Editing a nanobody against a VRR-NUC domain protein

The target is a VRR-NUC domain-containing protein from Candidatus Kaiserbacteria bacterium.

Target sequence: MHRAARRDKNEAEIIEALRRHGYSVDQVDSDGTPDLLVGFAGINLLMEVKSKSGKLTKPQVKWHEHWGGQKAIIRSVDEALNVAEGYFNA

Starting nanobody, numbered sequentially along the chain: QVQLQESGGGLVQAGGSLRLSCAVSGSVSSVFAVGWYRQAPGKQREFVASINSGGNTRYRDSVKGRFTISRDNAKNTVYLQMNSLKPEDTAVYYCNAVADIGRRGPLYEAYWGQGTQVTVSS

Structure prediction before any mutation:
């Protein structure tokens, strides 16, 4: 499986921060799907982790176009935490 | 689609007060959370305070009791009231808003303002 070292480092920091703030986090290792499954308070959110300049791949674009559930795109720890706070603790 | 306009920064003496505003515009009914962050020269950006759509707030420990985040839903504006300012509060302050931009099911994405300078002189 091809996971870029930079993406792994950014993703690892995001996972650690979410877990530290009390969110359940698992990695999803399927082509085109978002990278993280995040859970709290009985509900789930999928998060796609991108670098600052990262674009969605063709499989990711296709997935996002047809997926009817909750999903997010985040590029940093700060964004992940703000998205999670807005979604789970509304 | 979501646009953020920060204001209220400036130069103030230690012990003084400032109120920052983050006006959120665009045709969005789903701005779920707004956070304030700050970055001093040569340092990493750090969390300051946040408020969600339910009114729940969080603060960085070093600002608790001095800073208050609030929102005015009629104006789509989030405020950061900063009291008892210290030189170490000097930074560019950014707001970040999470909005739903999805067309098929919710798609949450964060938006950043351009920042407003706060300078606290001793």
């Amino acid at each position: 499986m091809h996971r870029a070292a930079r993406r792994d480092k950014n993703e690892a920091e995001i996972i650690e921060a979410l877990r530290r703030h009390g969110y359940s986090v698992d990695q999803v290792d399927s082509d085109g799907t978002p990278d993280l499954l995040v859970g709290f308070a009985g509900i789930n959110l999928l998060m796609e982790v991108k670098s600052k300049s990262g674009k969605l791949t063709k499989p990711q674009v296709k997935w996002h176009e047809h997926w009817g559930g909750q999903k997010a795109i985040i590029r940093s720890v700060d964004e992940a935490l703000n998205v999670a706070e807005g979604y789970f603790n509304a | 689609q979501v646009q953020l306009q920060e204001s209220g920064g400036g130069l103030v003496q230690a012990g003084g007060s400032l109120r920052l505003s983050c006006a959120v515009s665009g045709s969005v009914s789903s701005v779920f959370a707004v956070g304030w962050y700050r970055q001093a020269p040569g340092k990493q950006r750090e969390f300051v305070a946040s408020i969600n759509s339910g009114g729940n707030t969080r603060y960085r420990d070093s600002v608790k009791g001095r800073f208050t985040i609030s929102r005015d839903n009629a104006k789509n504006t989030v405020y950061l009231q900063m009291n008892s300012l210290k030189p170490e509060d000097t930074a560019v302050y950014y707001c970040n808003a999470v909005a739903d931009i999805g067309r098929r099911g919710p798609l949450y994405e964060a938006y950043w303002g351009q920042g407003t300078q706060v300078t606290v002189s001793s």

Every structure and binding outcome here is computed, not measured.

The first mutant combines G35D, V98I, R104L and L107I, and it ranks far below the starting design, our initial reference. The model cannot place it on the target with any certainty. In the reference, the nanobody's V98 rests on target N82 and V83, L107 lies along K71 to I73, and R104 hydrogen-bonds to the backbone of H66. Leucine cannot make that bond, and G35D brings a charge close to target N82, but the edits cannot be judged separately.

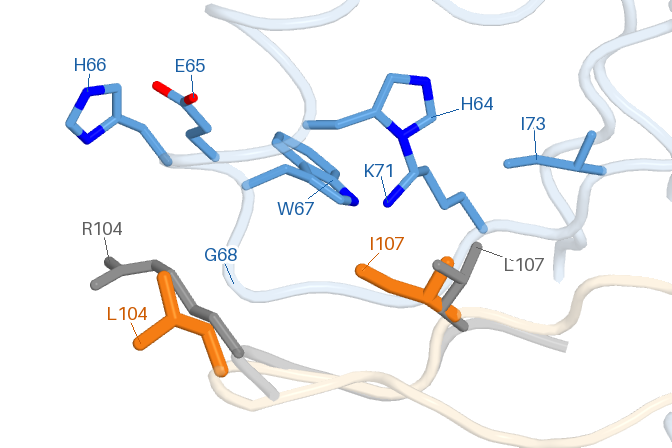
R104L and L107I near target H66, K71 and I73, with old side chains in gray, new ones in orange and target residues in blue. In every panel, a dashed line is a polar contact in that particular model; the discussion ignores those that don't recur across predictions.

With Y108V alone, predicted affinity falls. This CDR3 tyrosine lays its ring against target L45, Q70, A72 and Y87, while its backbone pairs with K71 and I73 like an extra β-strand. The valine mutant has no dependable modelled pose. Valine suits strands well, so the likelier problem is that it is too short to replace the ring.

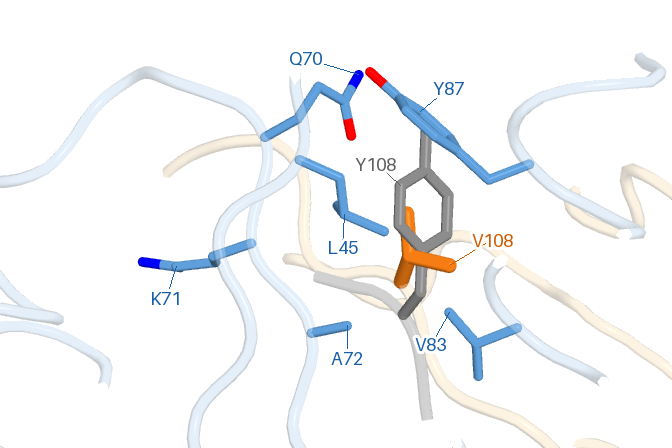
Y108V beside target L45, Q70, A72 and Y87.

A33V, G105L, L107Q and Y108R together make the nanobody far less likely to bind, by the model. No convincing complex emerges. The first two edits enlarge small residues that only graze the target. The others put polar side chains where leucine and tyrosine covered the target's K71 to I73 strand, and arginine's charge seems a poor match for the greasy patch around target L45.

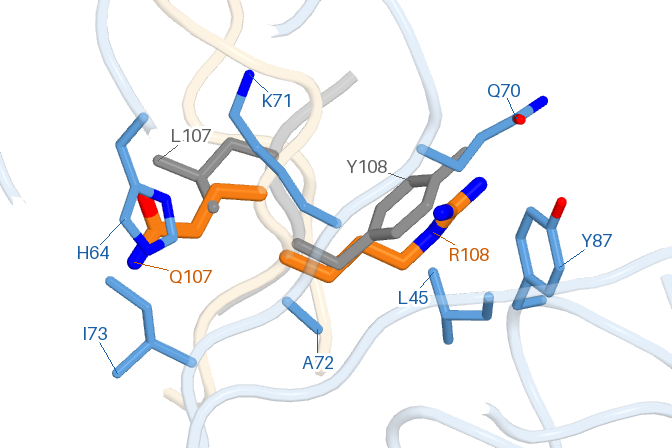
Y108R and L107Q, overlaid on the earlier design's pose, near target L45, K71, A72 and I73.

A110G leaves the ranking about where it was. The alanine's methyl group sits against target E79, whereas glycine only brushes target I73. Elsewhere, framework residue Y37 gains a hydrogen bond to the backbone of target D78. The methyl appears dispensable, but removing it brings no advantage, so the reference keeps alanine.

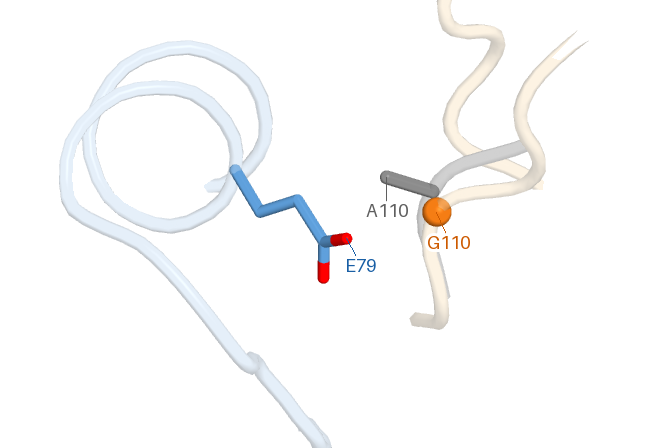
A110G next to target E79.

Predicted affinity drops sharply for R58S, G105L, P106I and L107S. The mutant has no well-defined position on the target. In the reference, P106 leans on target Q70 and shares a backbone hydrogen bond with K71. Rewriting three consecutive CDR3 residues may upset the loop's approach to that strand, and serine offers little of L107's nonpolar surface. The loss of R58, in CDR2, could also contribute.

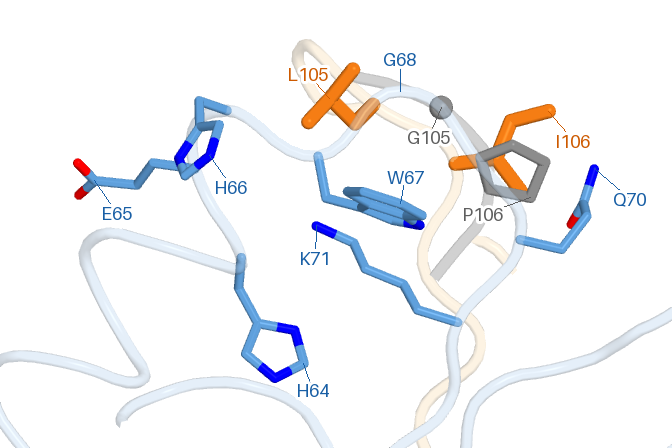
G105L and P106I near target G68, Q70 and K71.

The single edit Y108T ranks much lower than the reference. As with valine, the model fails to settle on a complex. Threonine keeps a hydroxyl but is short and branched, and probably cannot span target L45, A72 and Y87. Together, the two substitutions suggest that the large ring is what counts here.

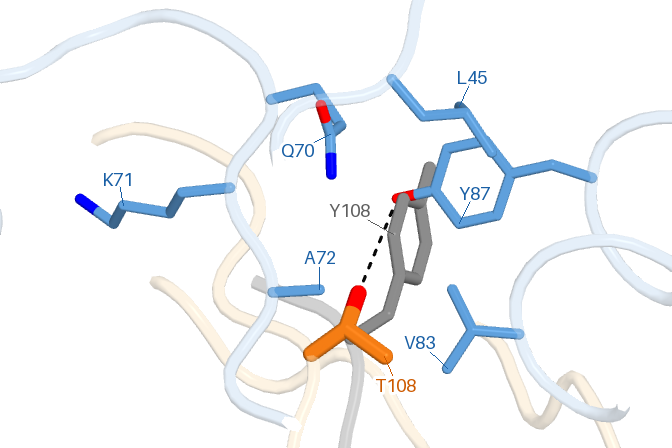
Y108T among target L45, A72 and Y87.

A mutant carrying N52P, N56S, R58N and Y108V is much less likely to bind, by the model. Its placement is unresolved. The CDR2 asparagines N52 and N56 both hydrogen-bond to the backbone of target N89 in the reference; proline cannot donate such a bond, and serine has less reach. Since Y108V already hurts on its own, this says little about any one CDR2 edit.

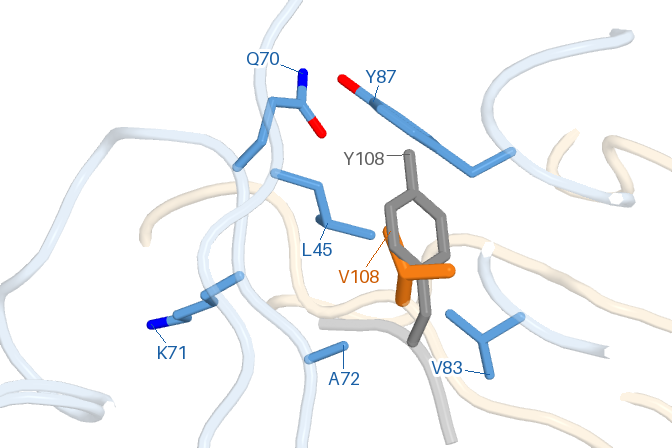
Y108V facing target L45, Q70, A72 and Y87.

Combining A33T, N96Q, V98I and G105D sends the ranking far down. There is no trustworthy pose to inspect. The nanobody's N96 normally hydrogen-bonds to target N82, with V98 nestled against the same helix. Every edit adds bulk, so crowding is a plausible cause, though none is tested alone.

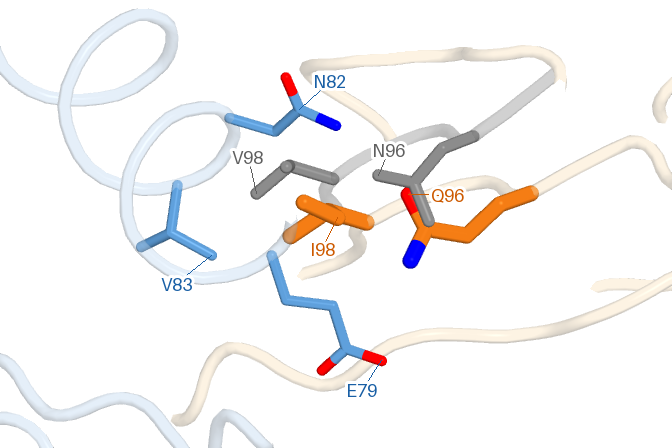
V98I and N96Q by target E79, N82 and V83.

R58K makes no real difference to predicted affinity. The arginine only skims target H21 and E85, while lysine settles against E85 and forms a salt bridge. An exposed ion pair often earns little because water already satisfies both charges, which may be the case here. The reference keeps R58.

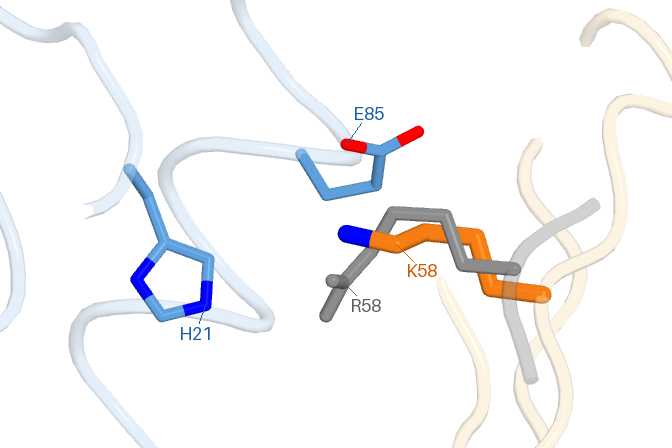
R58K near target H21 and E85.

With F32L, predicted affinity rises. In CDR1, phenylalanine rests on target G86, and leucine reaches both G86 and Y87. The nanobody's N52 also gains a hydrogen bond to the backbone of target E85, although Y108 loses touch with Q70. Glycine leaves the helix backbone exposed, and the smaller leucine may fit that surface more snugly than a flat ring. This mutant becomes the reference.

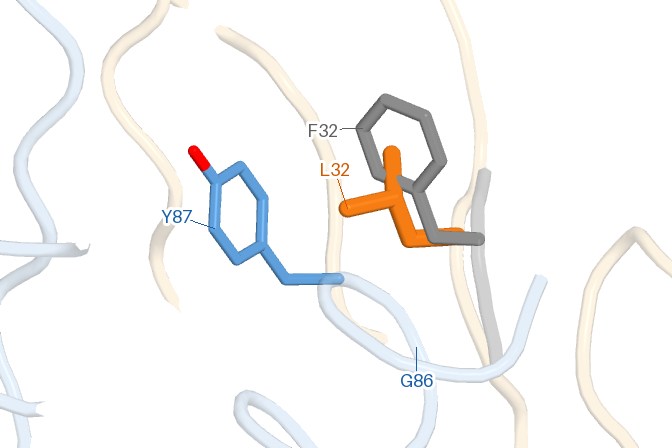
F32L against target G86 and Y87.

Next, L32N, S53A, V98A and A110K together rank far below the new reference. The model finds no reliable way to seat this mutant. Asparagine makes the contact with target G86 and Y87 polar, and alanine shortens the side chain that covered N82 and V83. Lysine at 110 might in principle pair with target E79, but any such benefit fails to rescue the set.

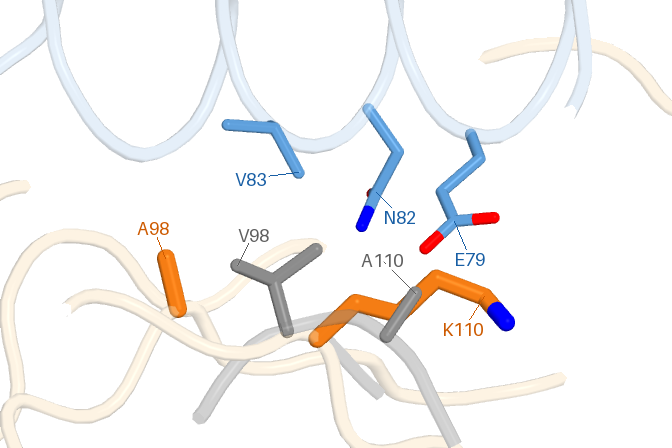
A110K and V98A near target E79, N82 and V83.

For A33T, N52I, E109L and A110Y, predicted affinity falls steeply. The complex is too uncertain to read. Isoleucine cannot reproduce N52's hydrogen bonds to the backbone of target E85 and N89, and leucine cannot keep E109's salt bridge with target R75. Those losses, or the added bulk at 33 and 110, could be responsible.

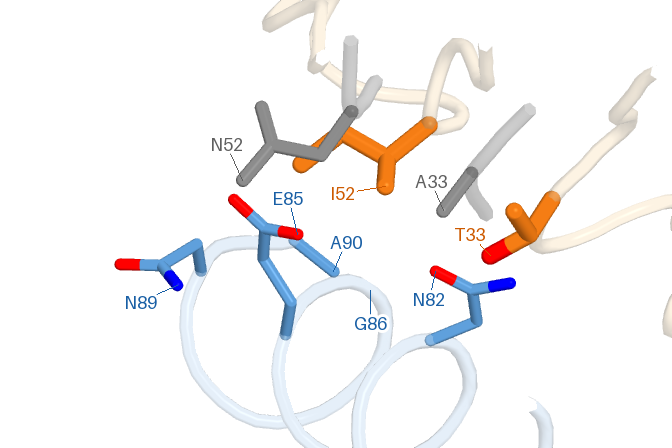
N52I and A33T near target N82, E85, G86 and N89.

The mutant with R58L, R103P, P106G and Y108F is more likely to bind, by the model. F108 keeps the backbone pairing and the contacts with target L45, A72 and Y87, and regains Q70, so tyrosine's hydroxyl is evidently not required. G106 gives up proline's contact with Q70 but still bonds to the K71 backbone. L58 lies against target E85 without the salt bridge that R58 makes in the current reference, and N52 now touches target A90.

Position 103 has no lasting contact with the target before or after, so any effect there probably comes through loop shape. The gain cannot be assigned to one edit, and all four pass into the new reference.

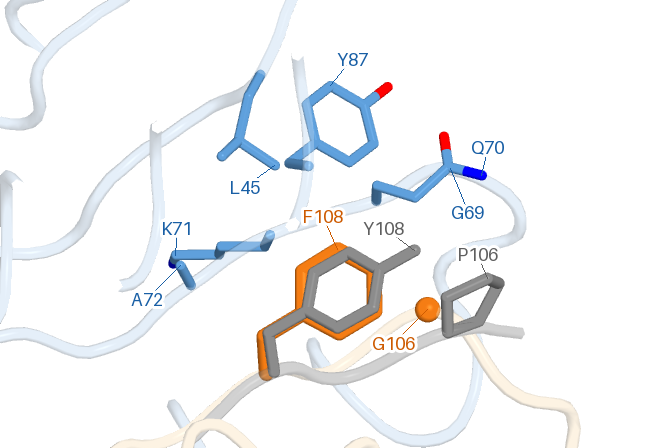
Y108F and P106G beside target L45, Q70, K71, A72 and Y87.

After N56K, the ranking is essentially unchanged. Asparagine's hydrogen bond to the backbone of target N89 gives way to a salt bridge between lysine and target E85. The exchange looks roughly even, and N56 stays in the reference.

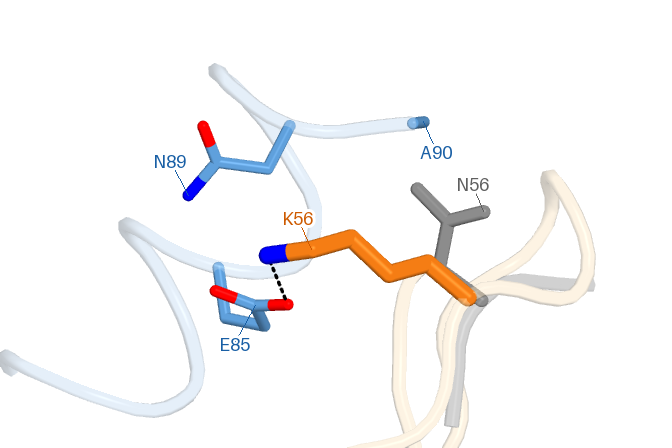
N56K near target E85 and N89.

S50E, by itself, lowers predicted affinity by a large margin. This CDR2 serine makes only glancing contact with target N82 and E85, but glutamate presses its negative charge against E85. The nanobody's N52 stops resting on E85 and A90, and L58 leaves E85 too. Repulsion and extra bulk probably unseat the loop, and a new bond from Y37 to the target D78 backbone does not compensate.

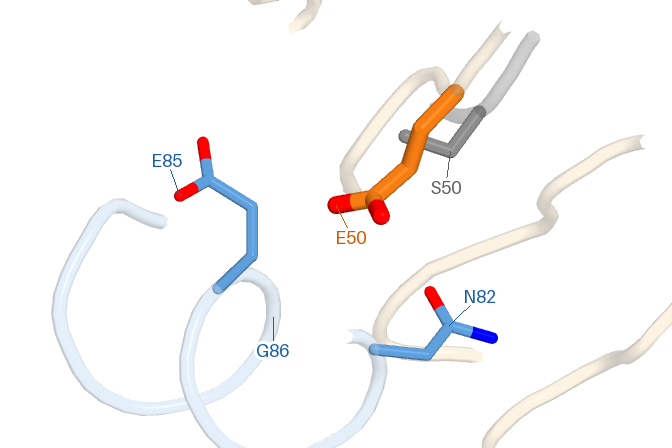
S50E beside target N82, E85 and G86.

Together, S53N, G54D, L58K and F108Y rank far lower. Yet K58 forms a salt bridge with target E85, and Y108 adds a hydrogen bond to Q70 while keeping the ring's contacts. In CDR2, N53 loses serine's light touch on target G86 and A90, D54 just grazes N89, and N52 no longer rests on E85. Earlier designs tolerate K58 and Y108, so suspicion falls on 53 and 54, but the contacts do not explain so large a drop.

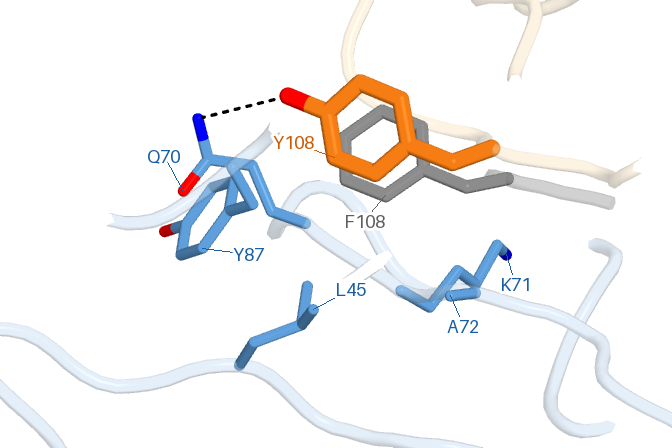
F108Y among target L45, Q70, A72 and Y87.

By the model, R104T, L107F, F108P and E109R leave the nanobody far less likely to bind. No credible pose is found. Proline removes both the ring at 108 and the backbone NH used in strand pairing, while arginine at 109 would face target R75 with a like charge. Either could be costly, as could a bulkier residue where L107 meets target H64, K71 and I73. R104 has no persistent contact in this reference.

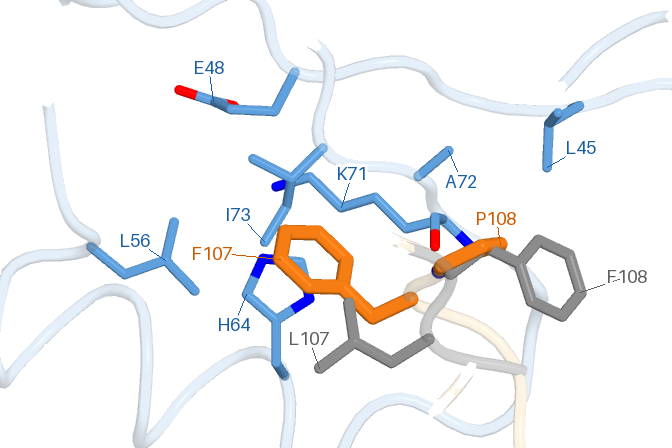
F108P and L107F, overlaid on the earlier design's pose, near target L45, H64, K71 and I73.

With G54S, L58R, N96L and G106T, predicted affinity falls a long way. Several contacts appear: S54 meets target A90, R58 forms a salt bridge with E85, and T106 touches G69 while keeping the backbone bond to K71. The nanobody's S50 and G105 also gain hydrogen bonds, to target E85 and Q70 respectively. However, L96 merely lies against target E79 and N82, losing asparagine's hydrogen bonds, and N52 stops resting on E85 and A90. These losses may outweigh the gains, though no edit is isolated.

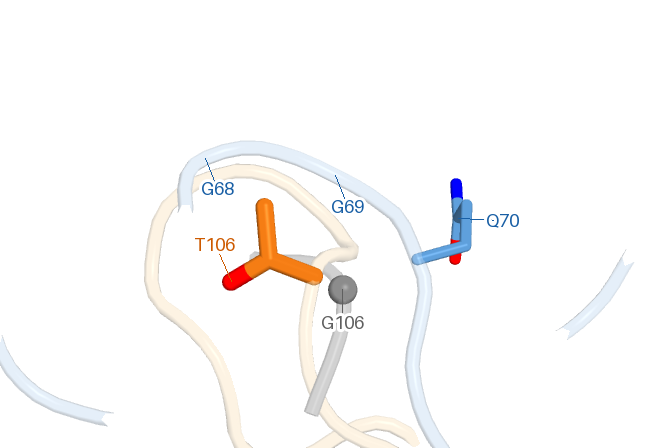
G106T near target G68, G69 and Q70.

The best design overall carries F32L, R58L, R103P, P106G and Y108F. It ranks far above the start, and the model is moderately confident in its interface.

Final sequence: QVQLQESGGGLVQAGGSLRLSCAVSGSVSSVLAVGWYRQAPGKQREFVASINSGGNTLYRDSVKGRFTISRDNAKNTVYLQMNSLKPEDTAVYYCNAVADIGPRGGLFEAYWGQGTQVTVSS

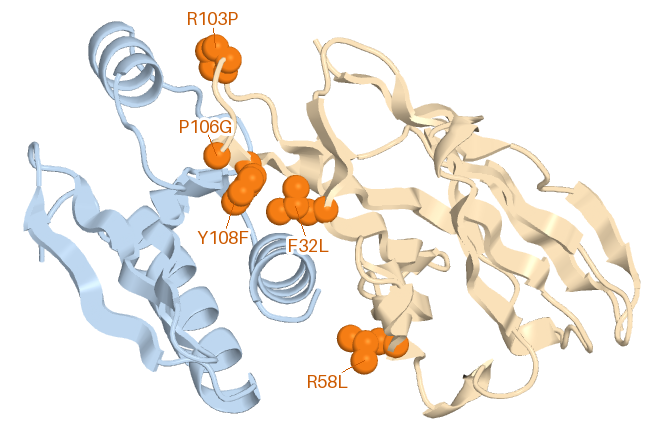
The final complex, with the target in pale blue, the nanobody in pale orange and side chains that differ from the start as orange spheres.

Against this target, the predictions favor a CDR3 that pairs its backbone with the K71 to I73 strand through positions 106 and 108. The clearest need is an aromatic ring at 108, covering target L45, A72 and Y87. Phenylalanine and tyrosine both serve, while short branched residues do poorly. Beside it, L107 supplies nonpolar contact and E109 pairs with target R75, though both were only changed alongside other edits.

Along the target's helix, the predictions prefer leucine to phenylalanine at 32, over G86 and Y87. The best design keeps N96 and V98 at target N82, and N52 bonded to the backbone of E85 and N89. Its framework residues Y37, R45 and W112 hold target D78 and E79, but were never varied.

Positions 56, 58 and 110 allow some freedom, although adding a lysine salt bridge to target E85 brings no predicted gain. The predictions argue against glutamate at 50, next to that same E85, and more tentatively against trading the hydrogen-bonding asparagines at 52 and 96 for nonpolar side chains.